Interviewer: How does a small helical binder grip a surface where acidic side chains lie among leucines and methionines? It has to cover the greasy parts without stranding charges. The target is a NIF system FeS cluster assembly NifU N-terminal domain-containing protein from Bacteria candidate phyla.

Target sequence: MMDLYAENIMDHYKNPRFKGSLSKKSVSVTQKEANHSCGDIMEIDLEIHDENLKNIAWRGEGCAISQSAMSILLEEIKNLPVSEILKLKKEDTYKMLGVPISARRSKCATLSLLTLKNAILKYQNKNLLHFVDILE

Starting 64-residue minibinder: RIDELLKEAKEALKKETKKGAEKGLEIVKEMEKIGGKDKIVIKTARRIVEKYMERLKREKLFKF

The two are predicted to dock like this:
Amino acid sequence: MMDLYAENIMDHYKNPRFKGSLSKKSVSVTQKEANHSCGDIMEIDLEIHDENLKNIAWRGEGCAISQSAMSILLEEIKNLPVSEILKLKKEDTYKMLGVPISARRSKCATLSLLTLKNAILKYQNKNLLHFVDILE
Amino acid sequence: RIDELLKEAKEALKKETKKGAEKGLEIVKEMEKIGGKDKIVIKTARRIVEKYMERLKREKLFKF
């Protein structure tokens, strides 16, 4: 029996949306985050105009959960103002993935959200989050 | 609640039938009326249902 959410994860893992880099002329901020527990890394470029994302690109290495979570997240939030993006929580990420996320995989599932929020916070000249701020 | 509707939509979509796909879409539309803080999660669900219905049209010649 087919699980459509698991299929969506595999699609986003194999065909990641927004993967790449922005030109240096257009980039507003670049942020890199790592999950040292599993070796996943992510880097994101944002072009931010008037509290909106004009362009997004990301790159990194990691498991299917971390890669697909970034691809799914970005597809859904690309038209939101940054203030709404900053309100997202780990539960939103889990619900978008739509499969059970064990405690062991919680950092894999949320590395995308951490990277995205910290890119926005860096642009705003604010203190950055750590995994503890998202997971607790 | 949105969590219960998501579960129901997943169960409806597990069937490879026109009725299952139509039920899943109906549930997503109900979630969209509720909206609120779960707006992004509902958008993902909508996208998954639409992708599935498009596949059924192509592979099983169903019309929706």
């Amino acid at each position: 029996m087919m699980d459509l959410y698991a299929e969506n994860i595999m699609d986003h893992y194999k065909n990641p949306r927004f993967k790449g880099s922005l030109s240096k002329k257009s980039v507003s901020v670049t942020q890199k985050e790592a999950n040292h527990s599993c070796g996943d890394i992510m880097e994101i470029d944002l072009e931010i105009h008037d509290e909106n994302l004009k362009n997004i690109a990301w790159r990194g290495e990691g498991c299917a959960i971390s890669q697909s979570a970034m691809s799914i997240l970005l597809e859904e939030i690309k038209n939101l103002p940054v203030s709404e993006i900053l309100k997202l929580k780990k539960e939103d990420t889990y619900k978008m993935l739509g499969v059970p996320i064990s405690a062991r995989r919680s950092k894999c599932a949320t590395l995308s959200l951490l990277t995205l929020k910290n890119a926005i916070l860096k642009y705003q000249n604010k203190n950055l989050l750590h995994f503890v701020d998202i997971l607790e | 609640r949105i969590d219960e509707l998501l579960k129901e939509a997943k169960e409806a979509l597990k069937k490879e039938t026109k009725k299952g796909a139509e039920k899943g879409l109906e549930i997503v539309k109900e979630m969209e009326k509720i909206g609120g803080k779960d707006k992004i999660v509902i958008k993902t669900a909508r996208r998954i249902v639409e992708k599935y219905m498009e596949r059924l049209k192509r592979e099983k010649l169903f019309k929706f």

Designer: Structures and binding effects alike are computed here, and none is measured in an assay. Each candidate is made from, and compared with, the working design, the best so far.

Interviewer: What about R47Y with K51Y? In the binder's third helix, Arg47 forms salt bridges with target Glu75 and Glu76, while Lys51 pairs with target Asp11, near the target's like-charged Arg17.

Designer: Predicted affinity falls sharply, and no reliable bound arrangement emerges. Neutral tyrosines cannot keep those salt bridges, which probably matters, though neither substitution is isolated.

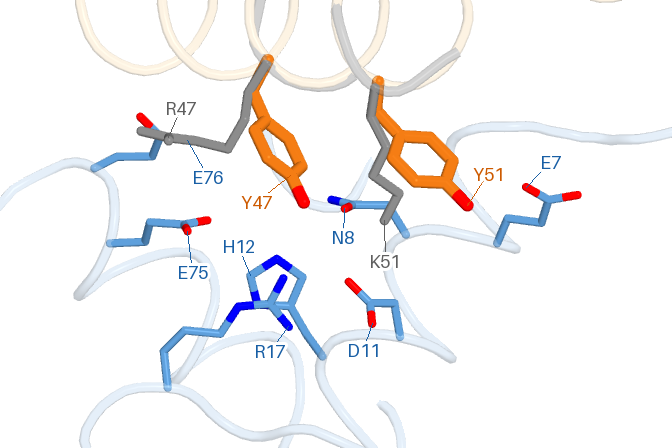
R47Y and K51Y overlaid on the earlier pose near target Asp11, Glu75 and Glu76, with old side chains gray, new ones orange and target residues blue. These views use one predicted model apiece and draw its polar contacts as dashes; only those that persist from model to model count as bonds in the text.

Interviewer: And K14A with K51F? Lys14, in the binder's first helix, rests against target Met1, and Lys51 has its Asp11 partner on the target.

Designer: This ranks far lower. The binder's placement is uncertain, so I can only suggest that a shortened side chain and a lost charge pair go uncompensated.

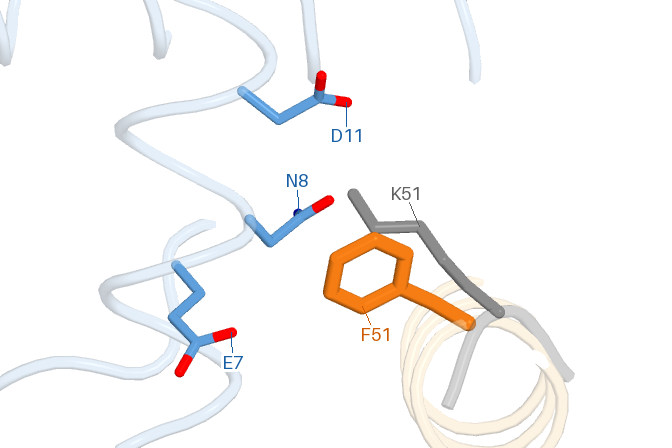
K51F beside target Glu7, Asn8 and Asp11.

Interviewer: Binder Asp3 pairs with target Lys95, and binder Arg55 with target Glu7. What do D3N and R55D do?

Designer: They are strongly disfavored by the calculation, with no dependable pose. Both salt bridges become impossible, and the new aspartate may repel target Glu7.

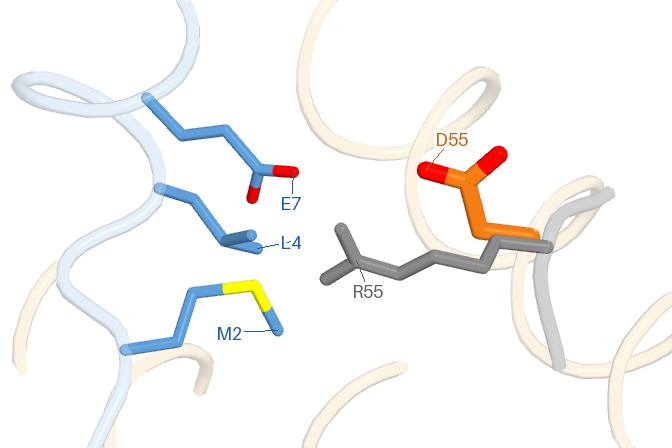
R55D near target Met2, Leu4 and Glu7.

Interviewer: Suppose K14A, at the contact with target Met1, comes with K43R. Binder Lys43 hydrogen-bonds to the backbone of target Glu76.

Designer: Predicted affinity is essentially unchanged, so the starting design stays. Alanine still touches target Met1 and arginine keeps the backbone bond, suggesting that neither lysine is specifically needed.

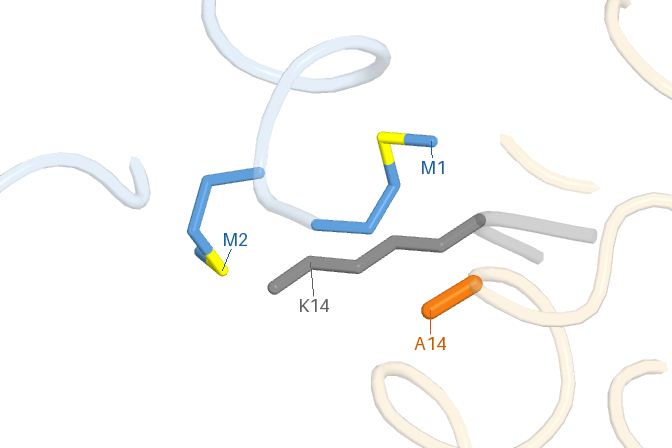
K14A beside target Met1 and Met2.

Interviewer: What of E16F and R55Y? Glu16, in a binder loop, only grazes target Met2, while Arg55 pairs with target Glu7.

Designer: They are expected to reduce affinity. The rings cannot be placed with confidence, but losing the charge opposite target Glu7 is a plausible contributor.

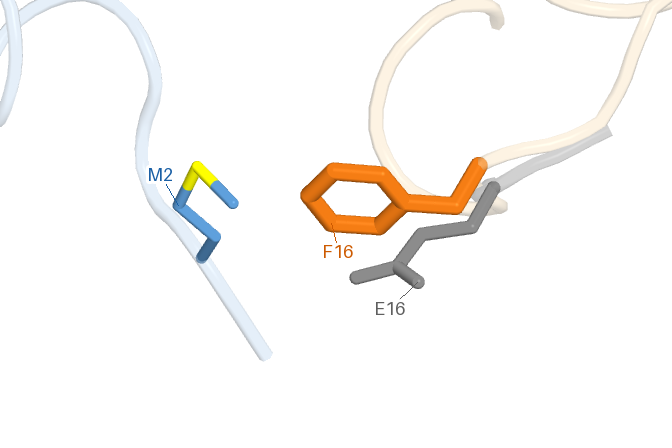
E16F near target Met2.

Interviewer: Now K43R with T44H. Binder Lys43 bonds to the backbone of target Glu76. Binder Thr44 hydrogen-bonds to that glutamate and lies against it and target Met96.

Designer: Predicted affinity rises greatly, and this becomes the working design. Arg43 keeps the backbone bond and adds a salt bridge to target Glu76. His44 nestles against target Ile72, Glu76 and Met96, hydrogen-bonding to Asn8, Glu76 and the Met96 backbone. Since K43R made little difference alongside K14A, histidine probably contributes most, its ring offering both a packing surface and polar nitrogens, though the substitutions may cooperate.

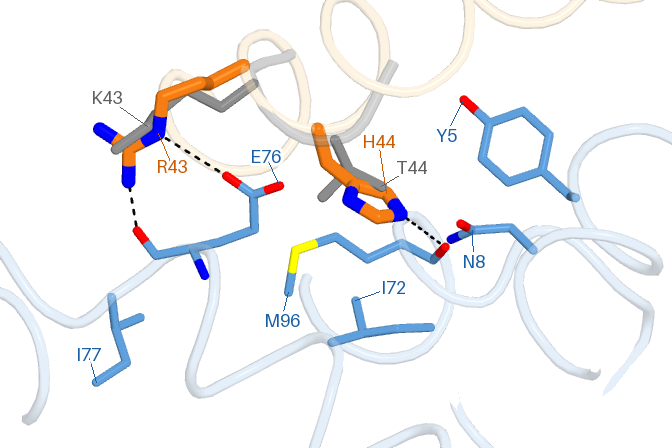
T44H and K43R among target Asn8, Ile72, Glu76 and Met96.

Interviewer: Then H44R, R47G and I48E? Besides that histidine network, these involve binder Arg47, paired with target Glu75 and Glu76, and binder Ile48, seated against target Leu4, Tyr5 and Asn8.

Designer: The candidate ranks far lower and has no trustworthy pose. Arginine may not fit the histidine's niche, glycine removes salt bridges and can loosen a helix, and glutamate brings charge to a largely nonpolar contact. Any of these could contribute.

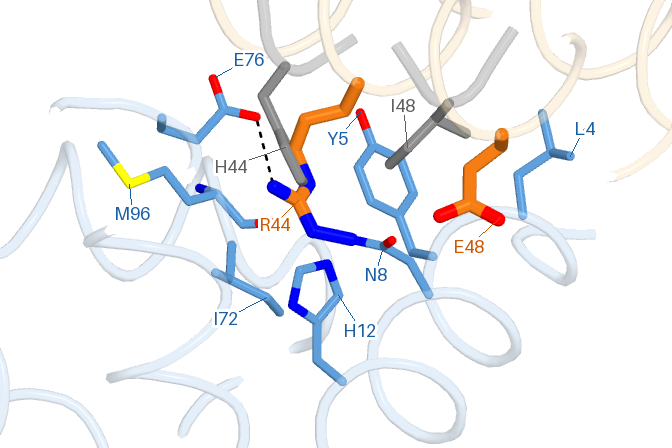
H44R and I48E near target Leu4, Tyr5, Asn8, Glu76 and Met96.

Interviewer: How about D3G, E16A and K51E? Binder Asp3 pairs with target Lys95, Glu16 brushes target Met2, and Lys51 now bonds to target Asn8 as well as Asp11.

Designer: They are predicted to diminish binding greatly. The complex is too uncertain to read, but a glutamate facing target Asp11 probably turns attraction into repulsion, while glycine gives up the other charge pair.

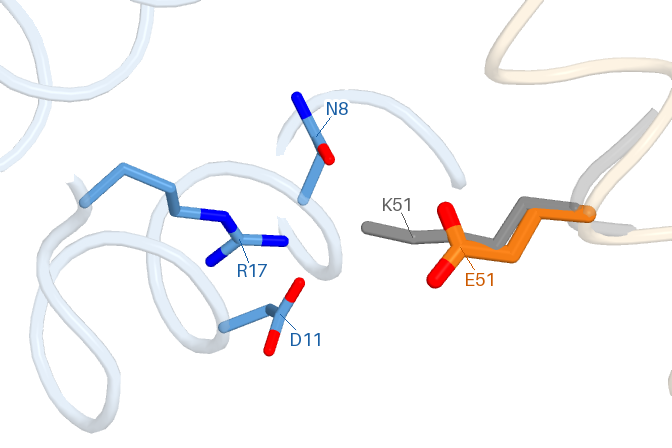
K51E overlaid on the earlier pose near target Asn8, Asp11 and Arg17.

Interviewer: And K51F with R55I? The lysine engages target Asn8 and Asp11, and the arginine touches target Met2 while pairing with Glu7.

Designer: Predicted affinity falls steeply, with no convincing docking. Removing both positive charges may leave this acidic stretch of the target without a partner.

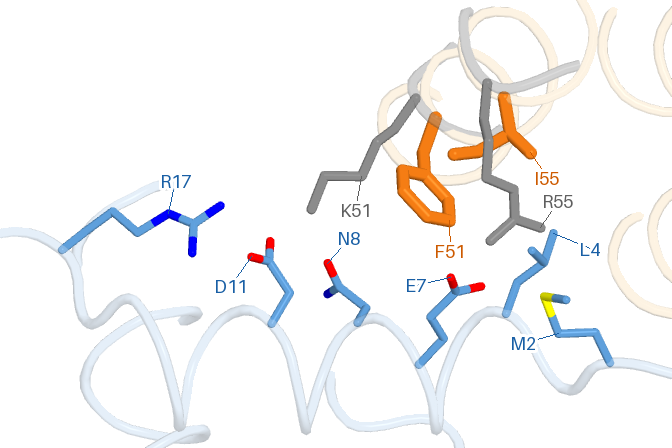
K51F and R55I overlaid on the earlier pose near target Met2, Glu7, Asn8 and Asp11.

Interviewer: What if R55I, again opposite target Met2 and Glu7, accompanies H44V? The histidine contacts target Asn8, Ile72, Glu76 and Met96.

Designer: That is heavily disfavored by the calculation. Val44 still touches target Glu76 and Met96 but makes no hydrogen bonds to them, Ile55 finds no lasting contact, and binder Arg43 loses its backbone bond. The remaining packing apparently cannot replace those polar interactions.

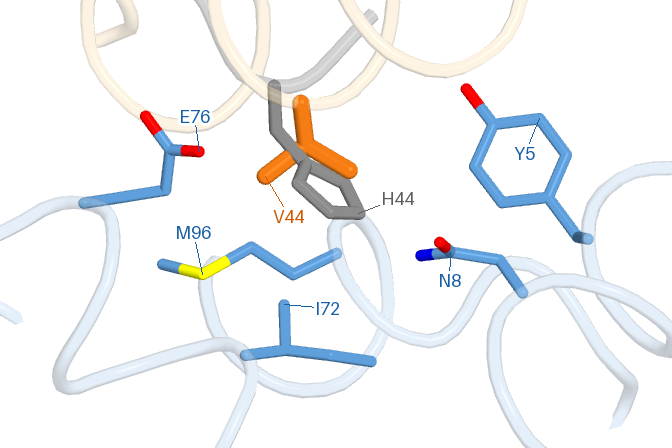
H44V among target Asn8, Ile72, Glu76 and Met96.

Interviewer: Take A9L with Y52L. Binder Ala9 has no stable target contact, and Tyr52 leans on target Leu4.

Designer: The pair is expected to enhance affinity and is carried forward. Leu52 keeps the contact with target Leu4, and Leu9 skims target Tyr5. Binder Glu16 now settles against target Met1 and Leu4, close to the like-charged Glu7, while binder Lys14 and Arg55 leave target Met1 and Met2, respectively. A better nonpolar fit may be responsible, but neither leucine can take sole credit.

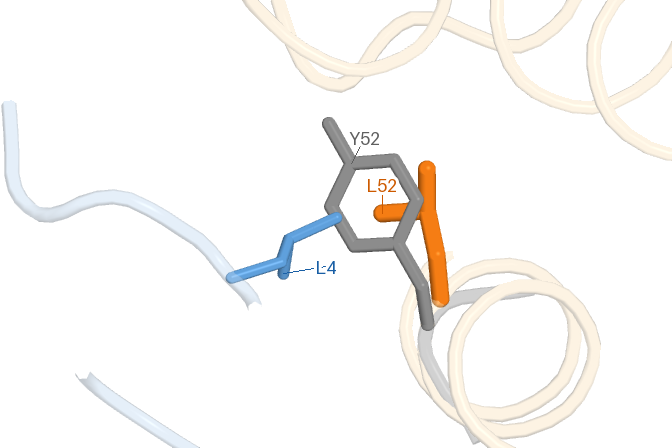
Y52L beside target Leu4.

Interviewer: What happens with K37H and R43F? Lys37, in a binder loop, hardly reaches target Asp92, and Arg43 holds target Glu76 by a salt bridge and a backbone bond.

Designer: This ranks far below the working design, and its bound position is unresolved. Phenylalanine's side chain can make neither polar interaction, a likely cost, although the loop substitution may also matter.

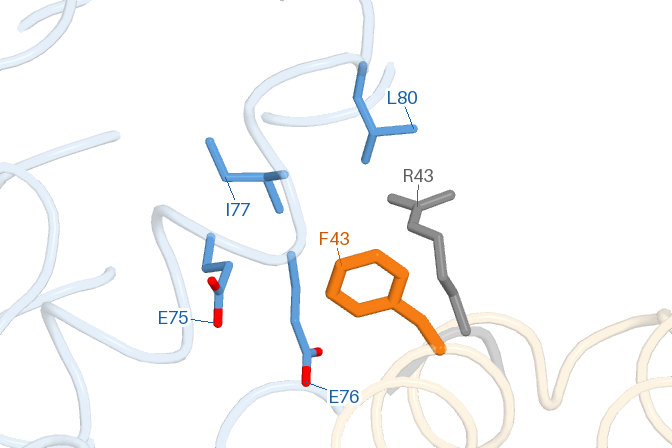
R43F near target Glu75, Glu76, Ile77 and Leu80.

Interviewer: And V41N with I48M? Binder Val41 lies against target Asp92 and Lys95, and Ile48 against target Leu4, Tyr5 and Asn8.

Designer: Predicted affinity falls. Asn41 hydrogen-bonds to target Asp92 and Met48 keeps the same neighbors, but binder His44 loses its bond to target Asn8, and Glu16 slips off target Leu4. The branched, nonpolar originals may seat the helix better.

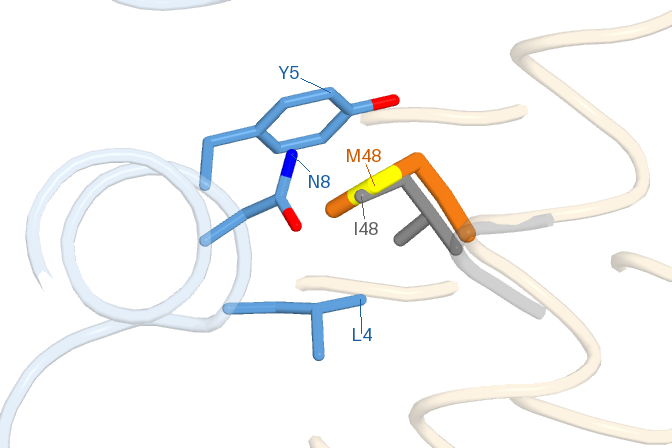
I48M against target Leu4, Tyr5 and Asn8.

Interviewer: How do E16F and H44M fare? Binder Glu16 touches target Met1 and Leu4 near Glu7, and His44 bonds to target Asn8, Glu76 and the Met96 backbone.

Designer: They are expected to reduce affinity substantially. Phe16 retains the loop's packing, and Met44 contacts target Asn8, Ile72, Glu76 and Met96 without the hydrogen bonds. Merely filling that niche seems insufficient.

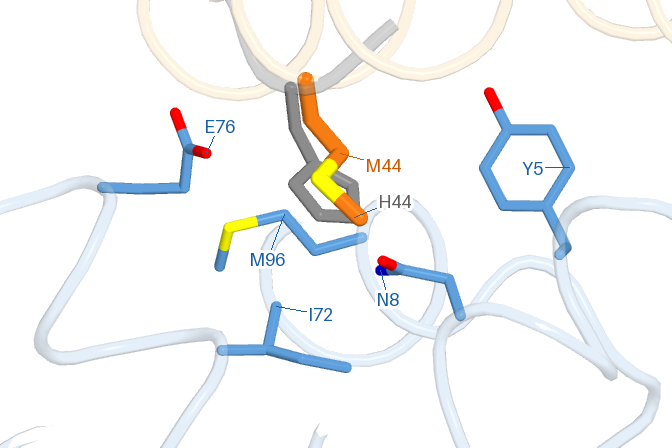
H44M among target Asn8, Ile72, Glu76 and Met96.

Interviewer: Consider K14W, A45V and R47Y. Binder Lys14 now lacks a steady partner, Ala45 grazes target Tyr5, and Arg47 pairs with target Glu75 and Glu76.

Designer: The candidate ranks lower. Val45 gains packing against target Tyr5, but Trp14 finds no lasting contact, and Tyr47 only brushes target Asn8, Asp11 and Arg17. The lost salt bridges probably outweigh the gain.

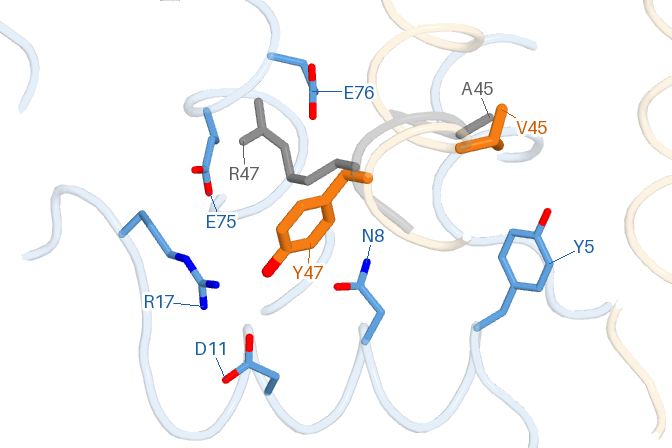
R47Y and A45V near target Tyr5, Asn8, Glu75 and Glu76.

Interviewer: What about E16R, K51F and E59K? Binder Glu16 sits on target Met1 and Leu4 near Glu7, Lys51 bonds to target Asn8 and Asp11 near Arg17, and binder Glu59 has no stable target contact.

Designer: Together they are predicted to boost binding, and all enter the working design. Arg16 touches target Met1, bonds to the Met2 backbone and pairs with Glu7. Phe51 spreads over target Leu4, Glu7, Asn8 and Asp11, and binder Arg55 adds packing against that glutamate. In exchange, binder Asp38 loses its salt bridge to target Lys95, and His44 its bond to target Asn8.

Earlier candidates containing K51F ranked far lower, so context seems decisive. Replacing repulsion with attraction at target Glu7 may make the lysine dispensable, though binder Leu9, Leu52 and Lys59 are also new since then.

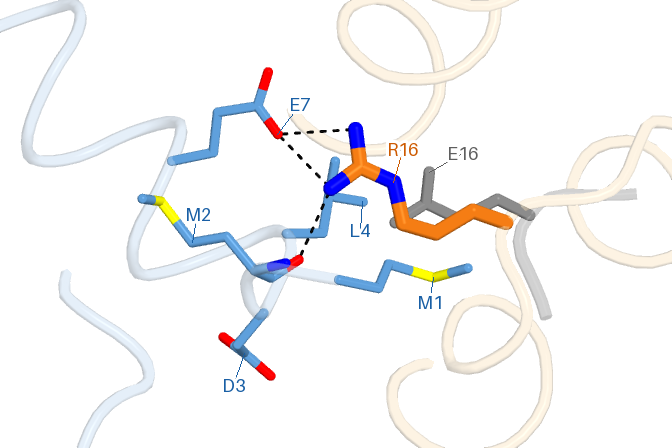
E16R near target Met1, Met2, Leu4 and Glu7.

Interviewer: And K29E with K63N? These lysines, in the binder's second and third helices, have no regular contact with the target.

Designer: Predicted affinity holds about level, and the working design stays. The replacements do not engage the target either, which probably explains it.

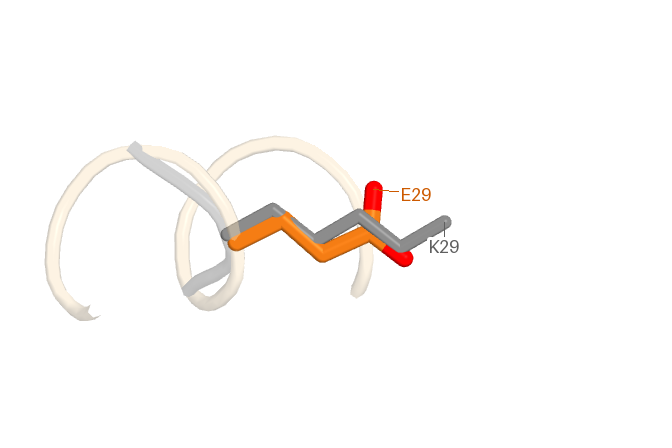
K29E, with no target residue near enough to be drawn.

Interviewer: Which design comes out best overall?

Designer: The one carrying A9L, E16R, K43R, T44H, K51F, Y52L and E59K, which ranks far higher than the start.

Final sequence: RIDELLKELKEALKKRTKKGAEKGLEIVKEMEKIGGKDKIVIRHARRIVEFLMERLKRKKLFKF

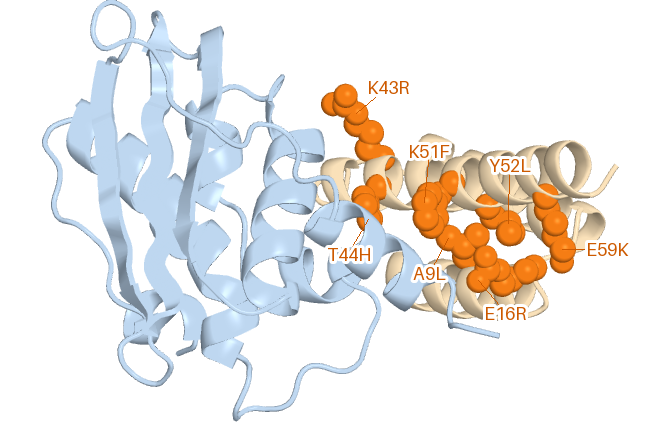
The whole final complex, with the target pale blue, the binder pale orange and side chains that differ from the start as orange spheres.

Interviewer: So what does this target want from a binder?

Designer: The predictions favor a helix centered on a residue that both packs and hydrogen-bonds, as binder His44 does among target Ile72, Glu76 and Met96. Around it they favor nonpolar side chains: binder Ile40 toward target Leu80 and Met96, Val41 against target Asp92 and Lys95, and binder Leu13, Ile48 and Leu52 around target Leu4.

They also favor complementary charges, with binder Arg47 facing target Glu75 and Glu76, Arg16 and Arg55 facing target Glu7, and Asp3 facing target Lys95. Lysine or arginine appears suitable at binder position 43, although Arg43 is not among the final design's steady contacts. Phenylalanine at position 51 is favored only in the combination that includes Arg16.

The changes to avoid, judging from combined substitutions, are trading the histidine for a purely nonpolar side chain, putting charge at binder position 48, placing acids opposite target Glu7 or Asp11, and stripping positive partners from the target's acidic patches without supplying others.